Mutating a nanobody against a bacterial antitoxin

The target is the antitoxin component (TIGR02293 family) of a toxin-antitoxin system from Pseudomonadota. Its site is mostly helical, with hydrophobic side chains set among charged and polar ones.

Target sequence: MSEVHTGKLSSVERVQLTRVIMSILDSWGMTAKQQVDLLNLPPKTPSRALRRYREDTPFPQTNEVDERLEHIVGIVDALRTTYPHNPAMGALWMKQRNKQFQDRSPLRVMVDEGLDGMMRIRAHLDCAYDWFNDSRTGASGK

Starting nanobody: DVQLQASGGGSVQAGGSLRLSCVASQNDFLRGYMGWYRQVPGSQRERVALILYGIELQAGSVEGRFTISRDNAKNSIYLQMNNLKPEDSAVYYCRAKYGNDYWGQGTQVTVSS

Predicted structure:
Amino acid sequence: MSEVHTGKLSSVERVQLTRVIMSILDSWGMTAKQQVDLLNLPPKTPSRALRRYREDTPFPQTNEVDERLEHIVGIVDALRTTYPHNPAMGALWMKQRNKQFQDRSPLRVMVDEGLDGMMRIRAHLDCAYDWFNDSRTGASGK
Amino acid sequence: DVQLQASGGGSVQAGGSLRLSCVASQNDFLRGYMGWYRQVPGSQRERVALILYGIELQAGSVEGRFTISRDNAKNSIYLQMNNLKPEDSAVYYCRAKYGNDYWGQGTQVTVSS
């Protein structure tokens, strides 16, 4: 379990996080359906709810959504570490087909495989995360 | 051990500004969760701003007047406090958490009317 807890945010803080997450998913070129699925939002989430998440409404506070948020922010952080001066390269990497993922993009892996896909992509990008969550040895954030 | 050194406090008139600084002894430490908290005697510490995996958030209680930021080259986080009010007077603490949970020693901010 991550030491950082999105469930401990105030409503105001959570609205701010929600807006940033929507901006990130938009920058990755995700469709509304892909965003709903990736975030584990209710399947019938209307487009107007997604618009309100970009404005003033926090994501539902459930364990399922919060787990997805943790991995999204972890992936974003790892991309910033990998491409510290070029955030466009991080977004490009997420969208480009990659032989390491059977010619799927990292984004496609996450859409196809849900939470397991998000964990795979995060582990690929971030040795510290990978070390904490399986047997692989690497430098920690300490 | 990781050490967090908070500084930049002082006395200021209402409406003024201060910038608090917090320097970490280890560079990789400024990942994950970082935050600024404040405490008046007899009250619980109140979070006023945080960085959650590089995402900068602020508390509703400060009504957009405080901005947290990070400078990885200087191994530091900052709290820019604008339009200060007497009710902002408190000891301000920085916190960093990634695995272990570390706190700075605090820096006093006093806002006079």
């Amino acid at each position: 379990m991550s030491e950082v807890h999105t469930g401990k945010l105030s409503s105001v803080e959570r609205v701010q996080l929600t807006r940033v997450i929507m901006s990130i998913l938009d920058s990755w070129g995700m469709t509304a359906k892909q965003q709903v699925d990736l975030l584990n939002l209710p399947p019938k989430t209307p487009s107007r709810a997604l618009r309100r998440y970009r404005e003033d409404t926090p994501f539902p506070q459930t364990n399922e959504v919060d787990e997805r948020l943790e991995h999204i922010v972890g992936i974003v952080d790892a991309l910033r570490t990998t491409y510290p001066h070029n955030p466009a390269m991080g977004a490009l990497w997420m969208k480009q087909r990659n032989k390491q993922f059977q010619d799927r993009s990292p984004l496609r892996v996450m859409v196809d495989e849900g939470l397991d896909g998000m964990m795979r992509i995060r582990a690929h990008l971030d040795c510290a995360y990978d070390w904490f969550n399986d047997s692989r040895t690497g430098a920690s954030g300490k | 051990d990781v050490q967090l050194q908070a500084s930049g406090g002082g006395s200021v008139q209402a409406g003024g500004s201060l910038r608090l600084s917090c320097v970490a002894s280890q560079n990789d430490f400024l990942r994950g969760y970082m935050g600024w908290y404040r405490q008046v005697p007899g009250s619980q510490r109140e979070r006023v701003a945080l960085i959650l995996y590089g995402i900068e958030l602020q508390a509703g209680s400060v009504e957009g007047r405080f901005t947290i930021s990070r400078d990885n080259a200087k191994n530091s986080i900052y709290l820019q406090m604008n339009n200060l009010k007497p009710e902002d007077s408190a000891v301000y603490y920085c916190r960093a958490k990634y695995g272990n949970d570390y706190w700075g020693q605090g820096t006093q901010v006093t806002v006079s009317s």

All structures and outcomes here are computed predictions, and none has been checked by experiment. Numbering runs sequentially along each chain, without an antibody scheme. Target residues are labelled as such, and all others belong to the binder. Each step mutates the running best, initially the starting nanobody, and its mutations carry forward only where stated.

Step 1. Y33 in CDR1 rests on target V4, Y53 in CDR2 lies against target V73 and D77, and F29 has no lasting contact. What consequence do F29Q, Y33V and Y53H have for binding? Prediction: essentially none. V33 and H53 keep the old contacts, L50 reaches target V4, and hydrogen bonds form from H53 to target E70 and from R95 to the backbone of target S2. Histidine seems a workable substitute for tyrosine's polar ring.

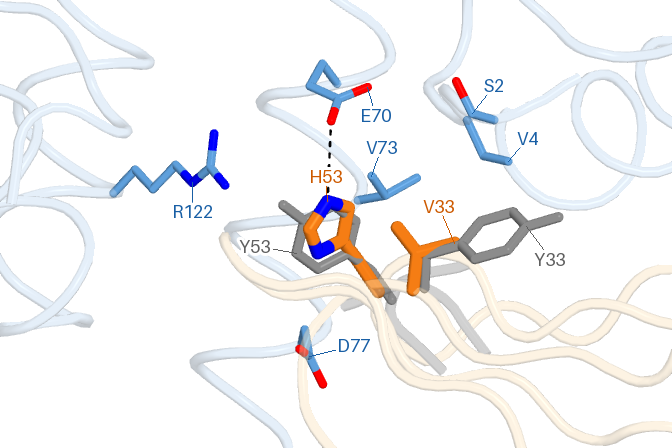
Y53H and Y33V with target V4, E70, V73 and D77, showing old side chains in gray, new ones in orange and target residues in blue. Only one of the repeated predictions is pictured each time, with dashes for its possible hydrogen bonds; the text goes by what most predictions agree on, which may be fewer bonds.

Step 2. In CDR2, L52 touches target L17, I55 sits against target L17, V20 and V73, and A59 grazes target V12 and E13. Do L52V, I55V and A59R weaken or strengthen the association? Prediction: they weaken it greatly. No reliable pose emerges. Shorter side chains may loosen the hydrophobic fit, or arginine may crowd it.

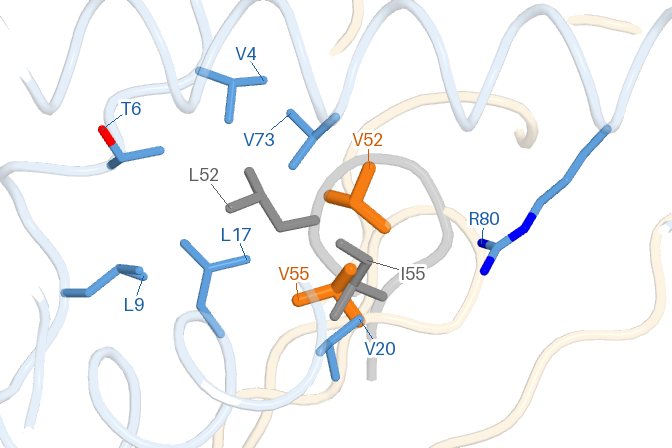
I55V and L52V, overlaid on the earlier pose, with target L17, V20 and V73.

Step 3. L52 and I55 meet the hydrophobic patch around target L17. Does the L52P, I55F variant bind more tightly than the running best? Prediction: no, far less tightly. Its placement is uncertain. Proline could distort CDR2 and phenylalanine could overfill the patch, but their effects cannot be separated.

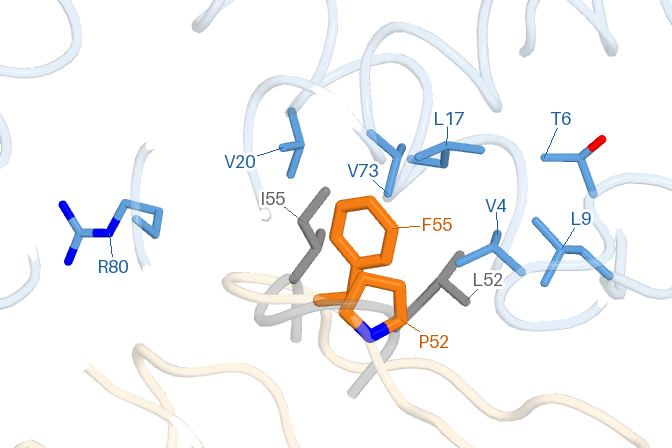
I55F and L52P with target L17, V20 and V73.

Step 4. K97 in CDR3 forms a salt bridge with target E3. Is K97M something I'd regret ordering? Prediction: probably; binding gets worse. M97 lies against target V4 instead, and this nonpolar contact apparently cannot replace a polar interaction with the target's N-terminal end.

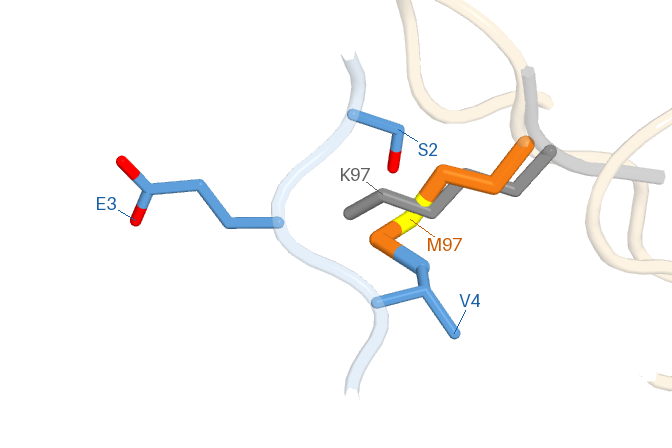
K97M with target S2, E3 and V4.

Step 5. D28 in CDR1 has no stable target partner, while Y53 covers target V73 and D77. Say we engineer in D28S and Y53V: gain, loss or no real change in binding? Prediction: a large loss. The complex has no dependable arrangement. Valine plausibly lacks the ring's reach, although D28S may contribute.

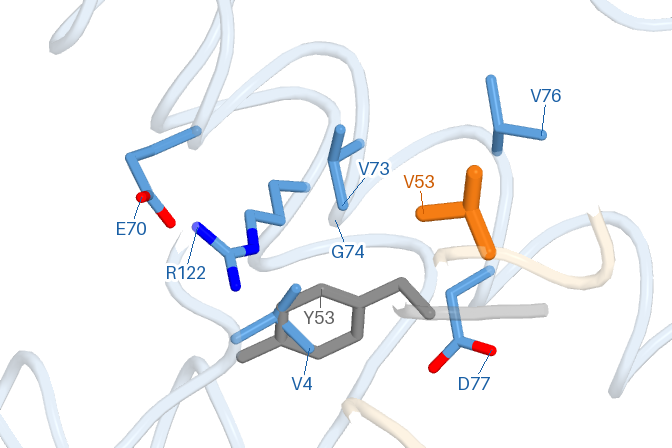
Y53V with target E70, V73, D77 and R122.

Step 6. F29 in CDR1 makes no persistent contact with the target. What consequence does F29V have for binding? Prediction: binding becomes stronger, and F29V joins the running best. V29 has no persistent contact either, so the contacts do not explain the gain.

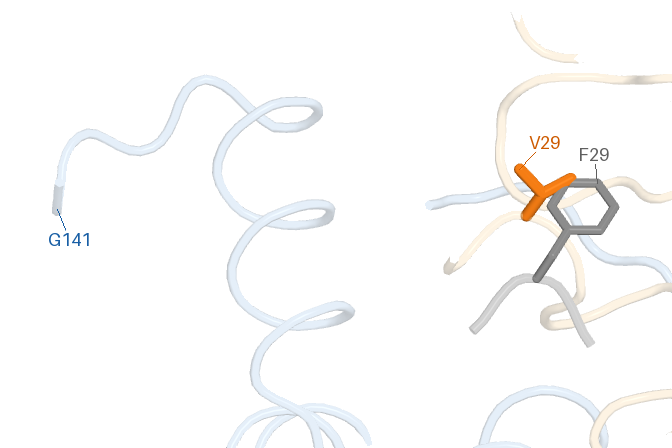
F29V with target G141.

Step 7. In CDR2, L50 touches target E13, and I55 touches target L17, V20 and V73. Y53 now hydrogen-bonds to target E70 and lies over target V73, G74 and D77. Do L50F, Y53V and I55L weaken or strengthen the association? Prediction: they weaken it sharply, leaving no trustworthy pose. Y53V is shared with step 5, which makes the missing ring a suspect without isolating it.

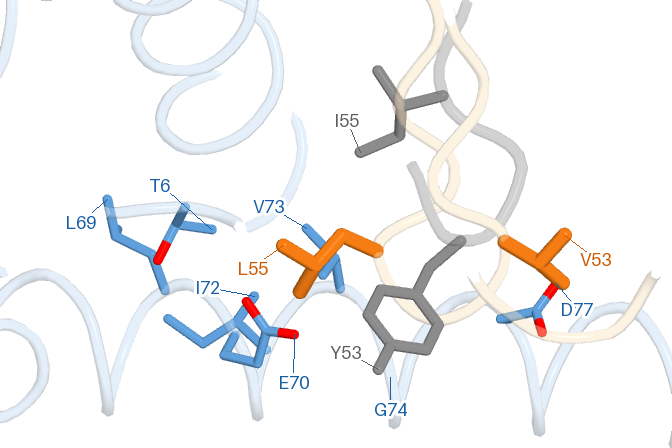
Y53V and I55L, overlaid on the earlier pose, with target E70, V73 and D77.

Step 8. D28 still has no regular partner on the target. Does the D28N variant bind more tightly than the running best? Prediction: no, less tightly. N28 finds no partner either, and L52 loses a contact with target H5. Any effect of removing the charge appears indirect.

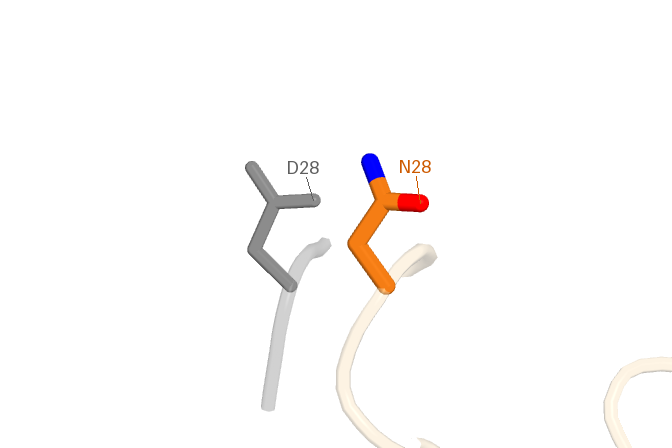
D28N, with no target residue near enough to draw.

Step 9. I55 rests on target L17, V20 and V73, and K97 pairs with target E3. Would I regret ordering I55V with K97E? Prediction: no, binding improves, and both carry forward. V55 keeps the same hydrophobic partners, while E97 lies against target H5 and hydrogen-bonds to it, partly through backbone. L52 gains target T6, and Y53 loses target D77. The new polar attachment may explain the gain, though neither mutation is tried alone.

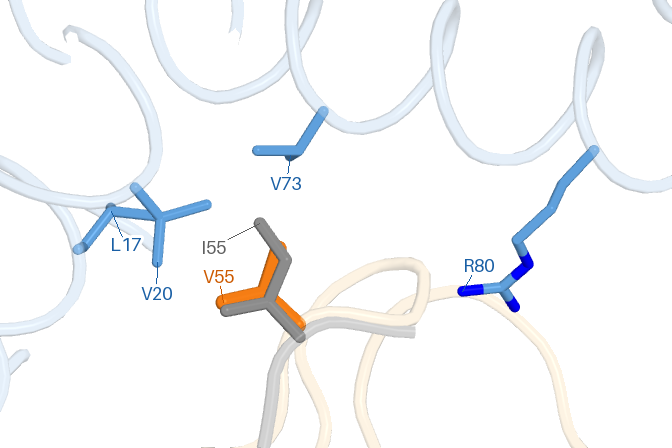
I55V with target L17, V20, V73 and R80.

Step 10. Y53 hydrogen-bonds to target E70 and R122, L57 in CDR2 nestles against target L9, Q16 and L17, and Y98 in CDR3 touches target F132. Say we introduce Y53F, L57R and Y98F: gain, loss or no real change? Prediction: a large loss, with no convincing pose. Removing the Y53 hydroxyl and putting a charge beside target leucines are both plausible causes.

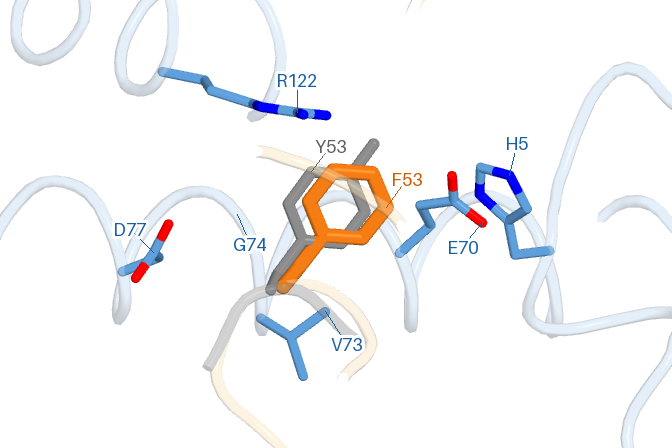
Y53F, overlaid on the earlier pose, with target E70, V73 and R122.

Step 11. D28 has no settled contact, while in CDR2, E56 brushes target Q16 and Q58 makes a backbone hydrogen bond to it. What consequence do D28N, E56P and Q58Y have for binding? Prediction: binding becomes stronger, and all three are kept. Their own contacts stay the same. Y53 now leans on target R122 and L57 on target E13, while L52 loses target T6 and V55 loses target L17. Proline may stiffen the loop, but the credit cannot be assigned. D28N, unfavorable alone in step 8, may just be a passenger.

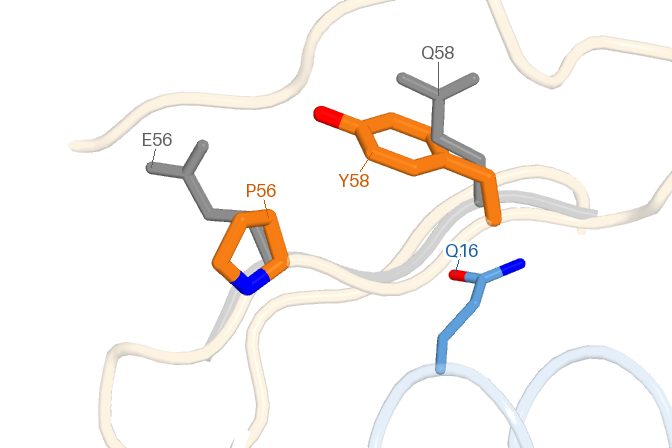
Q58Y and E56P with target Q16.

Step 12. R31 in CDR1 forms a salt bridge with target D126. Does the R31K variant bind more tightly than the running best? Prediction: no, about as tightly, so R31 stays. K31 preserves the bridge and also touches target A128, suggesting that either positive side chain serves.

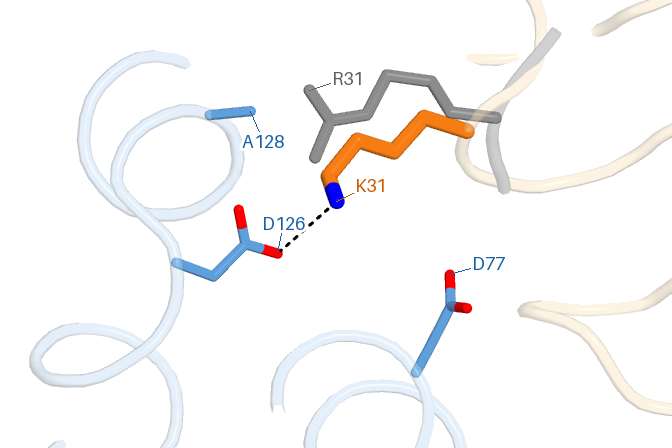
R31K with target D77, D126 and A128.

Step 13. Y33 now lies against target H5. Is Y33D something I'd regret ordering? Prediction: not really; binding is about unchanged, and Y33 stays. D33 still touches target H5, although Y53 stops leaning on target R122. Together with step 1, this suggests that position 33 does not need a ring.

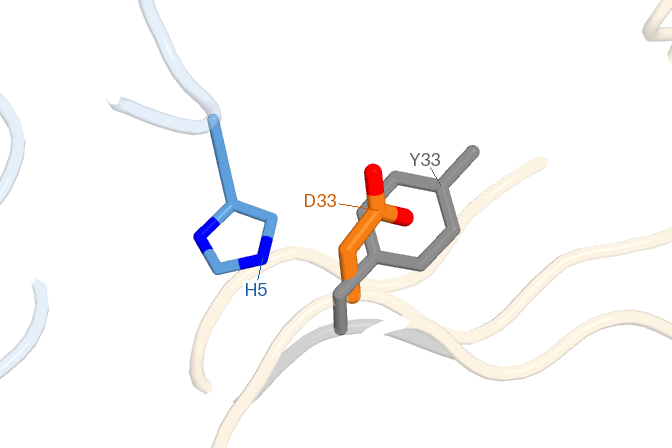
Y33D with target H5.

Step 14. L50 rests on target E13, and G54 in CDR2 only skims target D77 and R80. Say we build in L50S and G54N: gain, loss or no real change? Prediction: a large loss. The binder shifts, with S50 scarcely reaching target E13 and N54 pressing on target D77. Lost packing at 50, added bulk at 54, or both could be responsible.

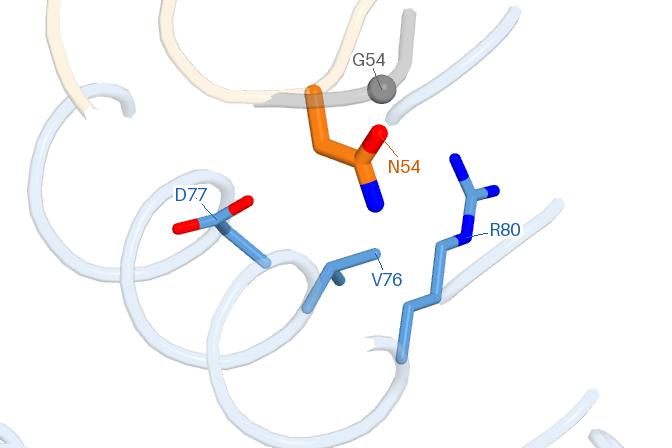
G54N with target V76, D77 and R80.

Step 15. G54 sits just beside target D77 and R80, and Y98 now only grazes target A128 and Y129. What consequence do G54E and Y98I have for binding? Prediction: binding becomes weaker. E54 brings its negative charge against target D77, I98 holds no contact, and Y53 loses packing against target E70 and R122. Repulsion or crowding at 54 may outweigh the new salt bridges from R31 to target D77 and from E63 to target R19.

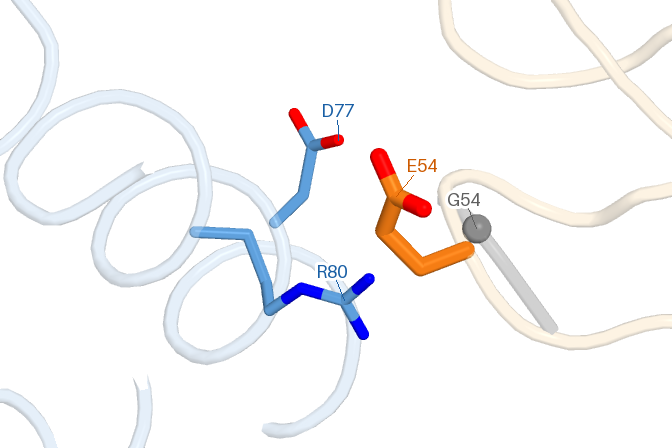
G54E with target D77 and R80.

Step 16. L52 touches target H5, and L57 fits among target L9, E13, Q16 and L17. Do L52V and L57F weaken or strengthen the association? Prediction: they weaken it greatly. The pose moves, V52 meets target L9, and F57 loses target L17. R31, framework R47 and L50 lose their links to target D126, K8 and E13, respectively. A ring at 57 may lever the binder out of place, though L52V could share the blame.

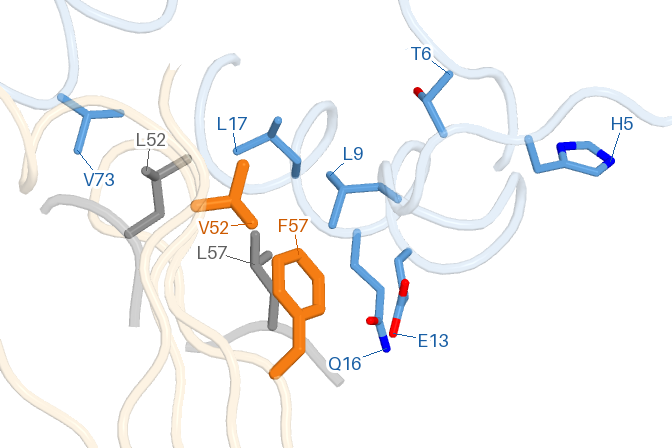
L57F and L52V with target H5, L9, E13, Q16 and L17.

Step 17. L57 again starts among target L9, E13, Q16 and L17. Does the L57Y variant bind more tightly than the running best? Prediction: no, far less tightly, and it cannot be placed with confidence. This mutation isolates position 57, where the space seems to suit a compact aliphatic side chain. The losses with arginine and phenylalanine fit that reading.

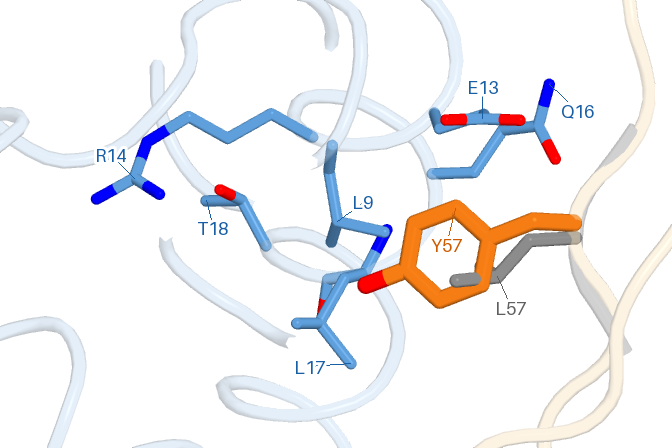
L57Y, overlaid on the earlier pose, with target L9, E13, Q16 and L17.

Step 18. R31 pairs with target D126, and L57 occupies the patch around target L9 and L17. Would I regret ordering R31G with L57F? Prediction: probably; binding gets much worse. No reliable pose is found. The ring is again a likely burden, and glycine cannot supply the salt bridge.

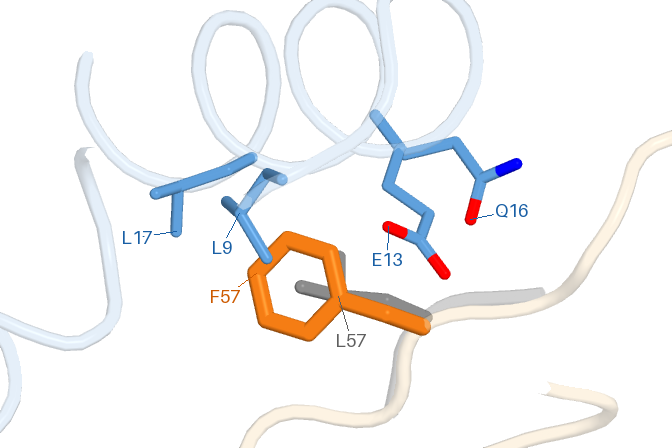
L57F, overlaid on the earlier pose, with target L9, E13, Q16 and L17.

The best design overall comes from step 11. It carries D28N, F29V, I55V, E56P, Q58Y and K97E, has a confidently modelled interface, and is predicted to bind far better than the starting nanobody.

Final sequence: DVQLQASGGGSVQAGGSLRLSCVASQNNVLRGYMGWYRQVPGSQRERVALILYGVPLYAGSVEGRFTISRDNAKNSIYLQMNNLKPEDSAVYYCRAEYGNDYWGQGTQVTVSS

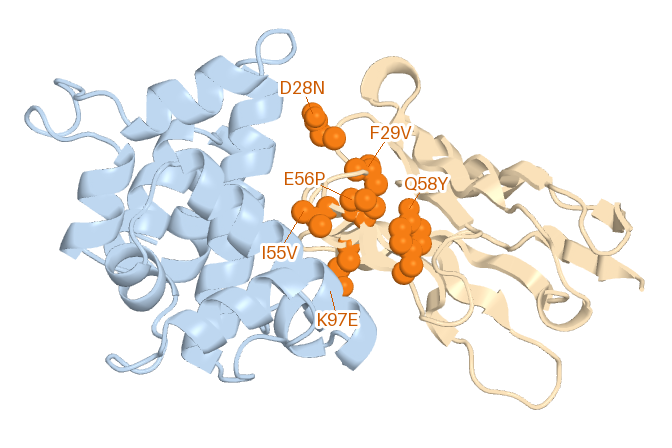
The final complex, with the target in pale blue, the binder in pale orange and side chains that differ from the start as orange spheres.

The predictions favor an interface centered on CDR2. The clearest preference is for leucine at 57, against target L9, E13, Q16 and L17. Position 53 suits a ring able to hydrogen-bond near target E70, V73 and R122, and position 55 suits valine or isoleucine against target V20 and V73. Leucines at 50 and 52 and glycine at 54 look worth keeping, although they are only changed alongside other mutations.

Around this core, the predictions favor polar partners: a positive charge at 31 for target D126, the unvaried R47 for target E13, a backbone hydrogen bond from 58 to target Q16, and glutamate at 97 for target H5. Position 33 is permissive, and valine at 29 helps without a lasting contact. They argue against rings or arginine at 57, methionine at 97 and, less certainly, valine at 53 and added bulk or negative charge at 54 beside target D77.